User: What surface does this minibinder cover on its target, an SprT-like family protein from Aquiluna?
Target: MQERVIELAAKLFQQHGIVNYSFGFDRAIRRAGVCNYRDKRITLSKHLVLTGDLHQIEQVLLHEIAHALCGEGAGHGAIWKNKATELGYLHQRIDGNQIARESARYLGVCPGGHEHFRSRKPTSLLSCKHCAPKFSRRHLIDWSLR
Starting binder: QRLFNFSVKNDGWVLVDDPEIASRIIRVASRLLKEEGDELAFRQDGDIIEFYPANGDREPIMLLDNKGRLLIAFSYAEAFLKALEEEQ

The predicted pose of the binder on its target:
Amino acid sequence: MQERVIELAAKLFQQHGIVNYSFGFDRAIRRAGVCNYRDKRITLSKHLVLTGDLHQIEQVLLHEIAHALCGEGAGHGAIWKNKATELGYLHQRIDGNQIARESARYLGVCPGGHEHFRSRKPTSLLSCKHCAPKFSRRHLIDWSLR
Amino acid sequence: QRLFNFSVKNDGWVLVDDPEIASRIIRVASRLLKEEGDELAFRQDGDIIEFYPANGDREPIMLLDNKGRLLIAFSYAEAFLKALEEEQ
């Protein structure tokens, strides 16, 4: 996955005219990406890379590239927002359930008929939180490949 | 064994002028560095992207121009090209 991300980042740097910036990875837990104006460096968290979600990774990259292009003083103001839109950043608060539903390879169905979506087969037993807030063997989710 | 369209430059670089093959070599380099406990990183210098191992002196091992042509440092070229052939 990192090999796909480094290639994507290089392509985006060339496409959008970012100049004199470097790119690499970091181990940040609380930030998906960082634009360091002083060092002229964009980094992505390895935790984001491990999700394997190239669409989300690209969106984080575009967000940081817009910061590099607009400069430190723009923050998240109108200049930054317009540039980010121009680059293809969607500005959406992405509903995690909707993304999981649309992109998930696995469908889970509980005895109550509620649907759950995951990109990977769960490694542990999960129960439906809609049916009961605490784990319950009565509400175990049955997973299958879509 | 597949033959790629390459040329050898006198300056110690191997030219890959096919953007699709260049893209694949970049991914191979990233994977091989990760297997050795390192990582591929890059910096943009004008219209050129300089790829380098993140650990060490950051000496570039590949250069990518804005037309998708890739130069590979001679000391890395054999390993990267061999690994590319094995990905078939």

Advisor: It covers the target helix carrying E3, I6, E7, A10, F13 and Q14, and the neighbouring strand from N20 to F23. The binder's third strand pairs with that strand, while its first helix meets the glutamates. All structures and binding effects here are a model's predictions, not measurements.

User: Each round mutates the parent sequence, the best binder so far. Would F42A+F51L make it better?

Advisor: Probably not; it looks far worse, with no reliable pose. Binder F42 nestles among target I6, A9, A10, F13 and F23, and binder F51 touches A10. Shrinking both probably hollows out this hydrophobic contact.

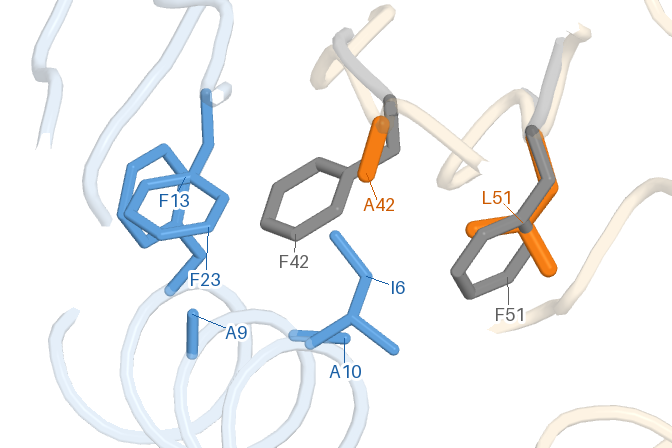
F42A+F51L overlaid on the parent's pose near target I6, A10, F13 and F23, with old side chains gray, new ones orange and target residues blue. These views use one predicted model apiece and draw its polar contacts as dashes; the discussion ignores those that don't recur across predictions.

User: Does L40F+I49F gain affinity?

Advisor: No, predicted affinity falls sharply. In the parent, strand residue L40 rests on target I6, and I49 on target A10 and Q14. The variant has no dependable placement; the rings may be too bulky.

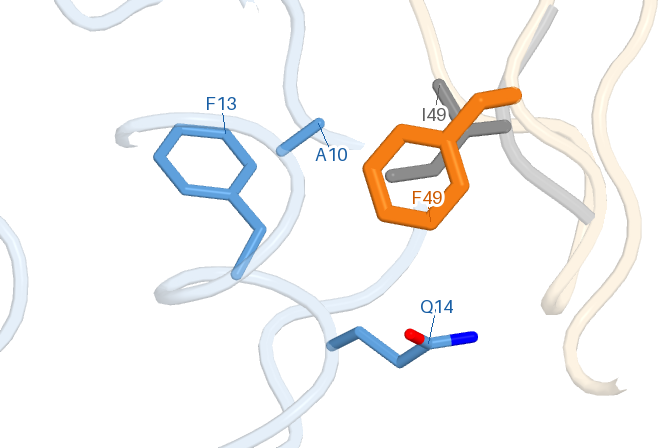
I49F beside target A10, F13 and Q14.

User: Is S23L worse at binding than the parent sequence?

Advisor: Yes, it is predicted to be worse. S23, in the binder's first helix, hydrogen-bonds to target E7. Leucine has no hydroxyl to offer, and the docking becomes uncertain.

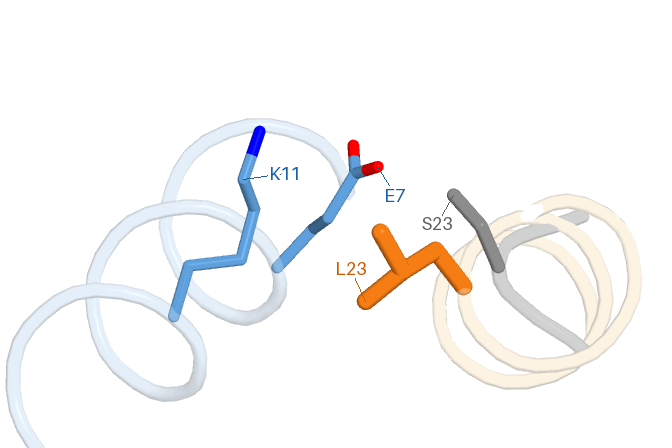
S23L beside target E7 and K11.

User: If we introduce S23T, should we expect improvement?

Advisor: No, expect a decline, again without a trustworthy pose. Threonine keeps a hydroxyl that could reach target E7, so size may matter too: both replacements are bulkier than serine.

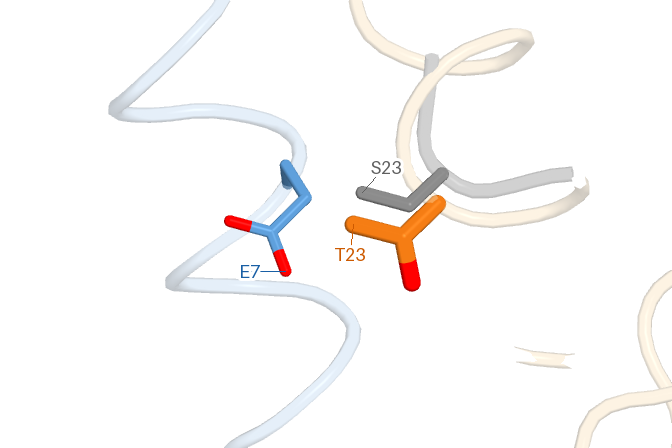
S23T beside target E7.

User: Is L40K+L64V harmful or helpful to the complex?

Advisor: Very harmful in the prediction, which finds no settled arrangement. Lysine puts a charge where leucine covers target I6, whereas binder L64 only grazes target Q14. That makes L40K the likelier cause, though it is not tested alone.

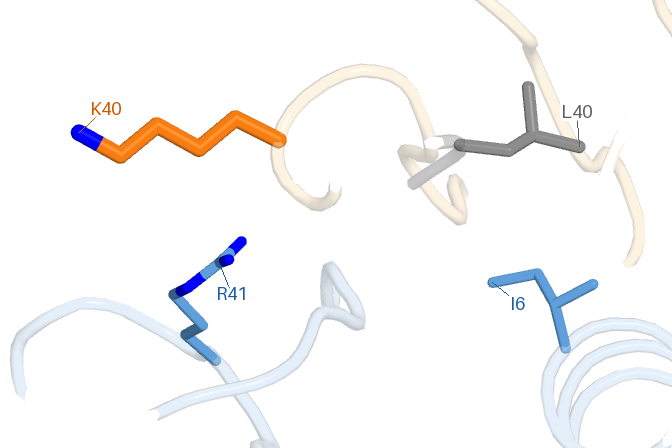
L40K overlaid on the parent's pose near target I6 and R41.

User: Weaker or stronger: the binder with R43H?

Advisor: Stronger, as modelled. On the pairing strand, arginine lies against target S22. Histidine keeps that contact, adds target N20 and hydrogen-bonds to the backbone of Y21, although binder I49 loses touch with target A10. The compact polar ring seems to suit this strand edge, and R43H joins the parent sequence.

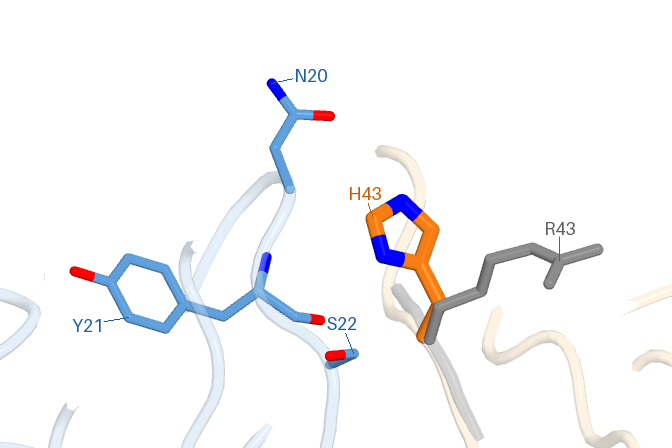
R43H beside target N20, Y21 and S22.

User: Would L40A make the binder better?

Advisor: Probably not; it looks far worse, and its position is unresolved. Alanine is probably too short to cover target I6 as leucine does. As a lone mutation, it shows that the prediction depends on L40.

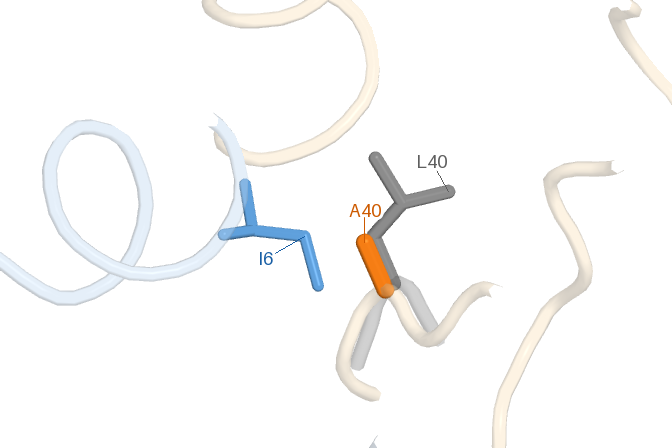
L40A overlaid on the parent's pose near target I6.

User: Does E39D+F42A raise affinity?

Advisor: No, computed affinity drops steeply, with no convincing complex. Binder loop residue E39 forms a salt bridge with target K46, which the shorter aspartate might miss. F42A again removes the ring from the hydrophobic patch, so the share due to E39D is unknown.

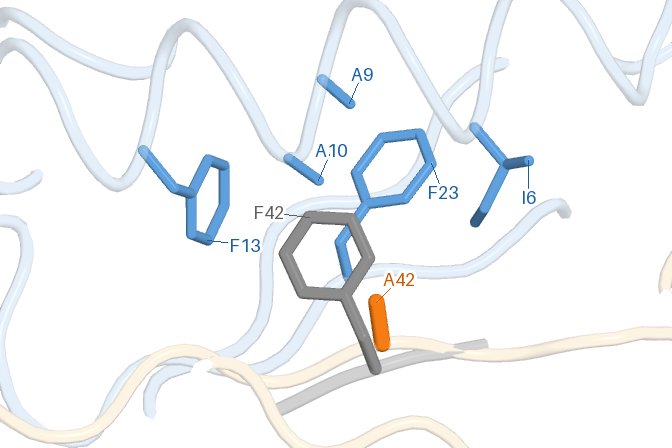
F42A overlaid on the parent's pose near target I6, A9, A10, F13 and F23.

User: Does R27H+R31K bind worse than the parent sequence?

Advisor: Yes, far worse by prediction. Both helix arginines lean on target E3, with R27 forming a salt bridge to target E7 and R31 to E3. Histidine is shorter and mostly neutral, and lysine lacks arginine's forked tip. Weaker pairing could explain why no firm pose emerges.

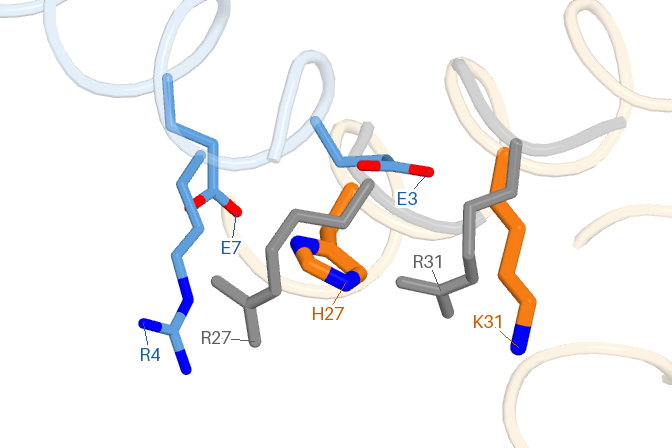
R27H+R31K beside target E3, R4 and E7.

User: Should we expect improvement from Q44R+F51V?

Advisor: No, expect a large decline and an uncertain pose. Binder Q44 lies on target F13, hydrogen-bonds to the I18 backbone and pairs with N20 and Y21. Arginine may fit poorly there, or valine may fall short of target A10, which F51 reaches.

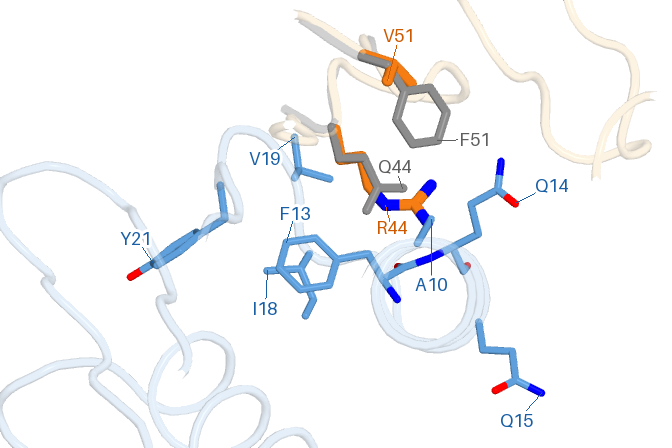
Q44R+F51V overlaid on the parent's pose near target A10, F13, I18 and Y21.

User: Is H43S+F51V harmful or helpful?

Advisor: Very harmful, the model suggests, and it cannot place the binder securely. Serine gives up the ring lying on target N20 and S22, while valine shortens the reach toward target A10. F51V is shared with the previous round, but neither round isolates it.

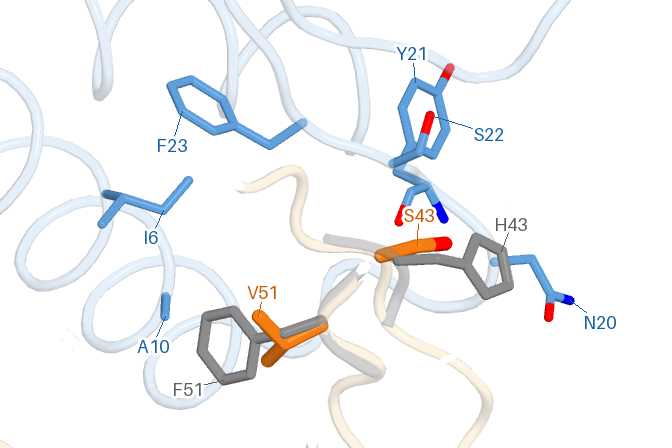
H43S+F51V overlaid on the parent's pose near target A10, N20, Y21 and S22.

User: Weaker or stronger with S23T+F42L?

Advisor: Much weaker in the prediction, with no clear docking. S23T, facing target E7, is already unfavorable alone. Leucine at binder position 42 stays hydrophobic but may fill less of the space between target I6, F13 and F23.

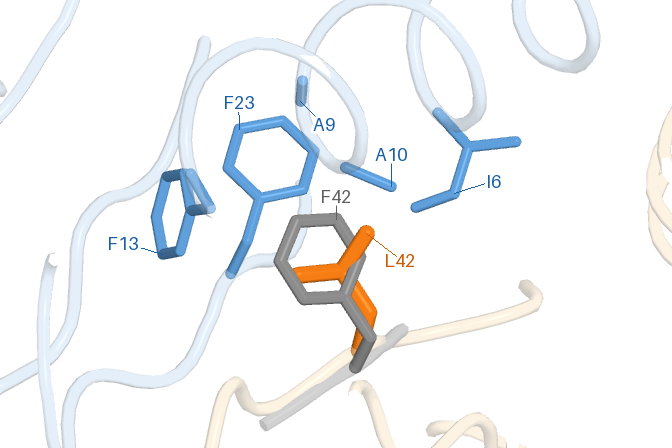
F42L overlaid on the parent's pose near target I6, A9, A10, F13 and F23.

User: Would Q44M+N66K make the binder better?

Advisor: Probably, yes. Methionine keeps the contact with target F13 and the backbone pairing with Y21, and spreads onto Q14, I18 and V19, while the hydrogen bonds to I18 and N20 disappear. Binder loop position 66 only brushes target Q14, before and after.

Elsewhere, binder R27 regains packing on target E7 and I49 on A10, while binder F51 leaves A10 and D65 loses its bond to target Q14. The flexible, nonpolar methionine plausibly drives the gain, but it is not isolated. Both mutations carry forward.

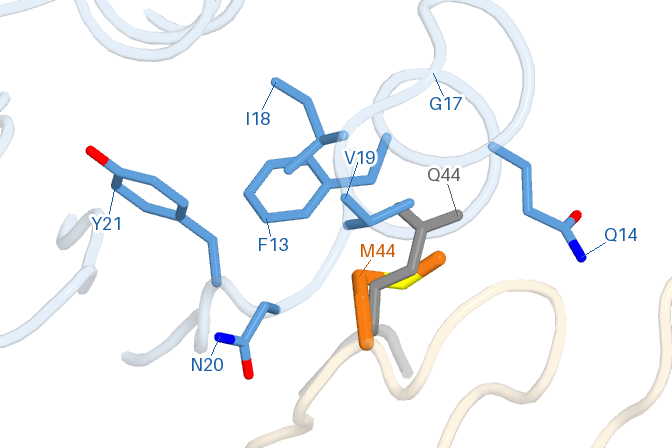
Q44M beside target F13, Q14, I18, V19 and Y21.

User: Does S23K+R58F gain affinity?

Advisor: No, predicted affinity is much lower, and the pose is unreliable. On charge alone it seems sensible: lysine could pair with target E7, and replacing binder loop residue R58 removes a positive charge near target R41. Lysine may simply be too large for serine's place, though R58F could contribute.

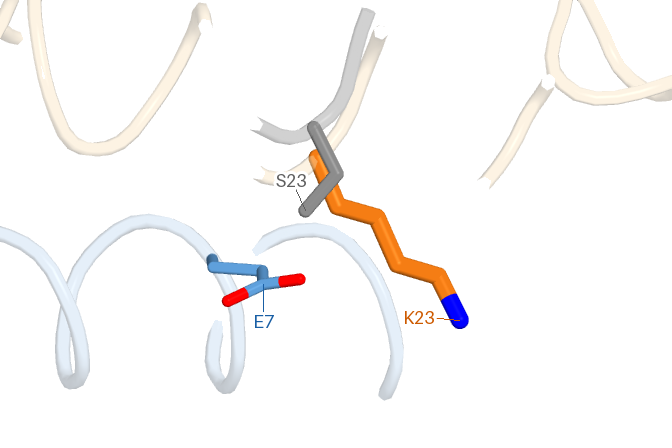
S23K beside target E7.

User: Is F42L alone worse than the parent sequence?

Advisor: Yes, it is predicted to be far worse, with no well-defined complex. Being hydrophobic is apparently not enough here. The patch formed by target I6, A9, A10, F13 and F23 seems to need phenylalanine's broad, flat ring.

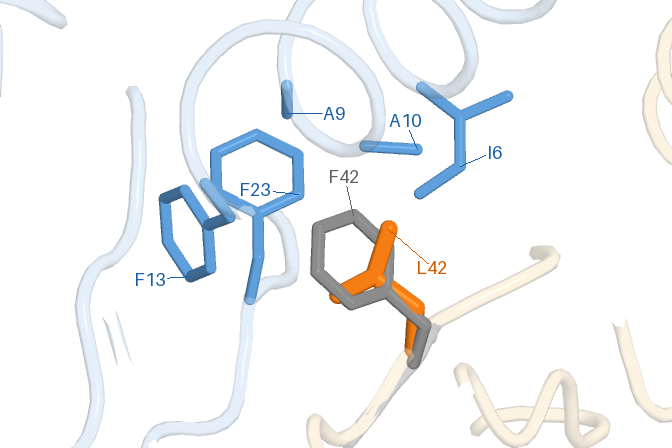
F42L beside target I6, A9, A10, F13 and F23.

User: If we introduce E36R+D47S, should the binder improve?

Advisor: Yes, improvement is expected, and both enter the parent sequence. Binder helix position 36 has no lasting target contact with either residue, and loop position 47 just skims target Q14 either way. The contacts do not explain this gain.

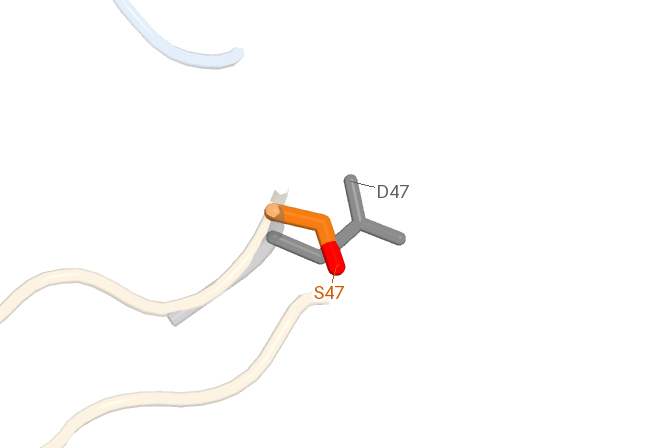
D47S, with no target residue close enough to be drawn.

User: Is K34L+I49V harmful or helpful?

Advisor: Helpful, as computed, so both are kept. In the binder's helix, leucine settles against target Q2, which lysine hardly reaches. Valine retains isoleucine's contacts with target A10 and Q14.

New hydrogen bonds link binder E39 to target Q2, M44 to N20 and S47 to Q14, while binder G46 loses its backbone bond to target V19. The pair may let the binder seat more snugly, but neither mutation can be credited alone.

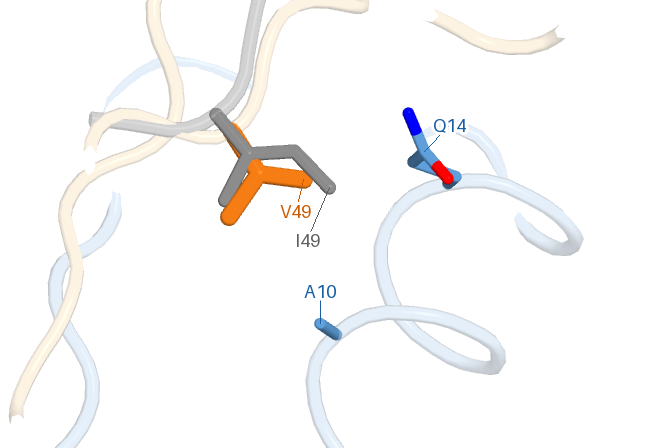
I49V beside target A10 and Q14.

User: Weaker or stronger with R27Q+F42N?

Advisor: Predicted to be much weaker, without a credible pose. Glutamine cannot keep arginine's salt bridge to target E7, and asparagine puts a small polar group into the hydrophobic patch around target F13 and F23. Either could be costly.

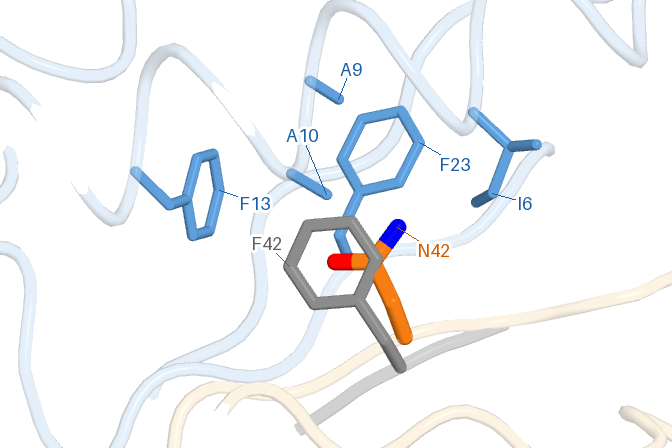
F42N overlaid on the parent's pose near target I6, A9, A10, F13 and F23.

User: Would S23R+M44Q make the binder better?

Advisor: Probably not; it looks far worse, and its placement is doubtful. Arginine is another bulky replacement for the serine bonded to target E7. Restoring glutamine removes the methionine lying across target F13, Q14, I18 and V19, but earlier parents dock with glutamine, so S23R is the stronger suspect.

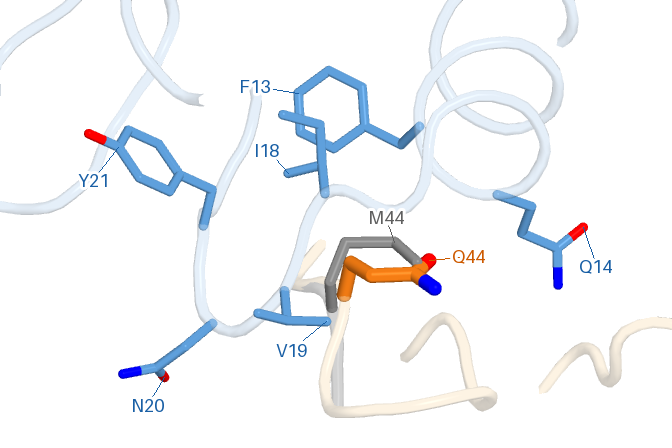
M44Q beside target F13, Q14, I18, V19 and Y21.

User: Which design is best overall?

Advisor: The one carrying K34L+E36R+R43H+Q44M+D47S+I49V+N66K. It is predicted to be far better than the start, with a confidently modelled interface.
Final binder: QRLFNFSVKNDGWVLVDDPEIASRIIRVASRLLLERGDELAFHMDGSIVEFYPANGDREPIMLLDKKGRLLIAFSYAEAFLKALEEEQ

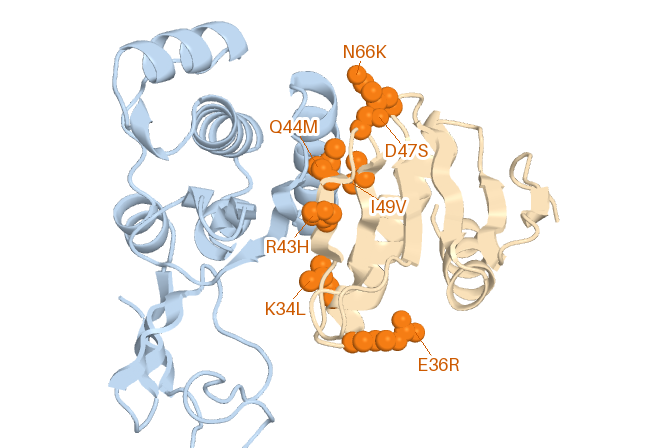
The whole final complex, with the target pale blue, the binder pale orange and side chains that differ from the start as orange spheres.

User: What does this target want from a binder?

Advisor: The predictions favor a strand that pairs with target N20, Y21 and F23 and carries well-fitted side chains: leucine at 40 over target I6, phenylalanine at 42 in the hydrophobic patch, and histidine at 43 against target N20 and S22. Methionine at 44, valine at 49 and leucine at 34 add nonpolar contact, though each gain comes with a partner mutation. Binder F51 stays against target A10.

Around that core, they favor a small serine at 23 for target E7. The best design also keeps arginines at 27 and 31 for target E7 and E3, and glutamate at 39 for target K46, although these are only changed in pairs.

The clearest things to avoid are shrinking binder L40 or F42 and enlarging S23. Even the conservative F42L and S23T are predicted to weaken binding.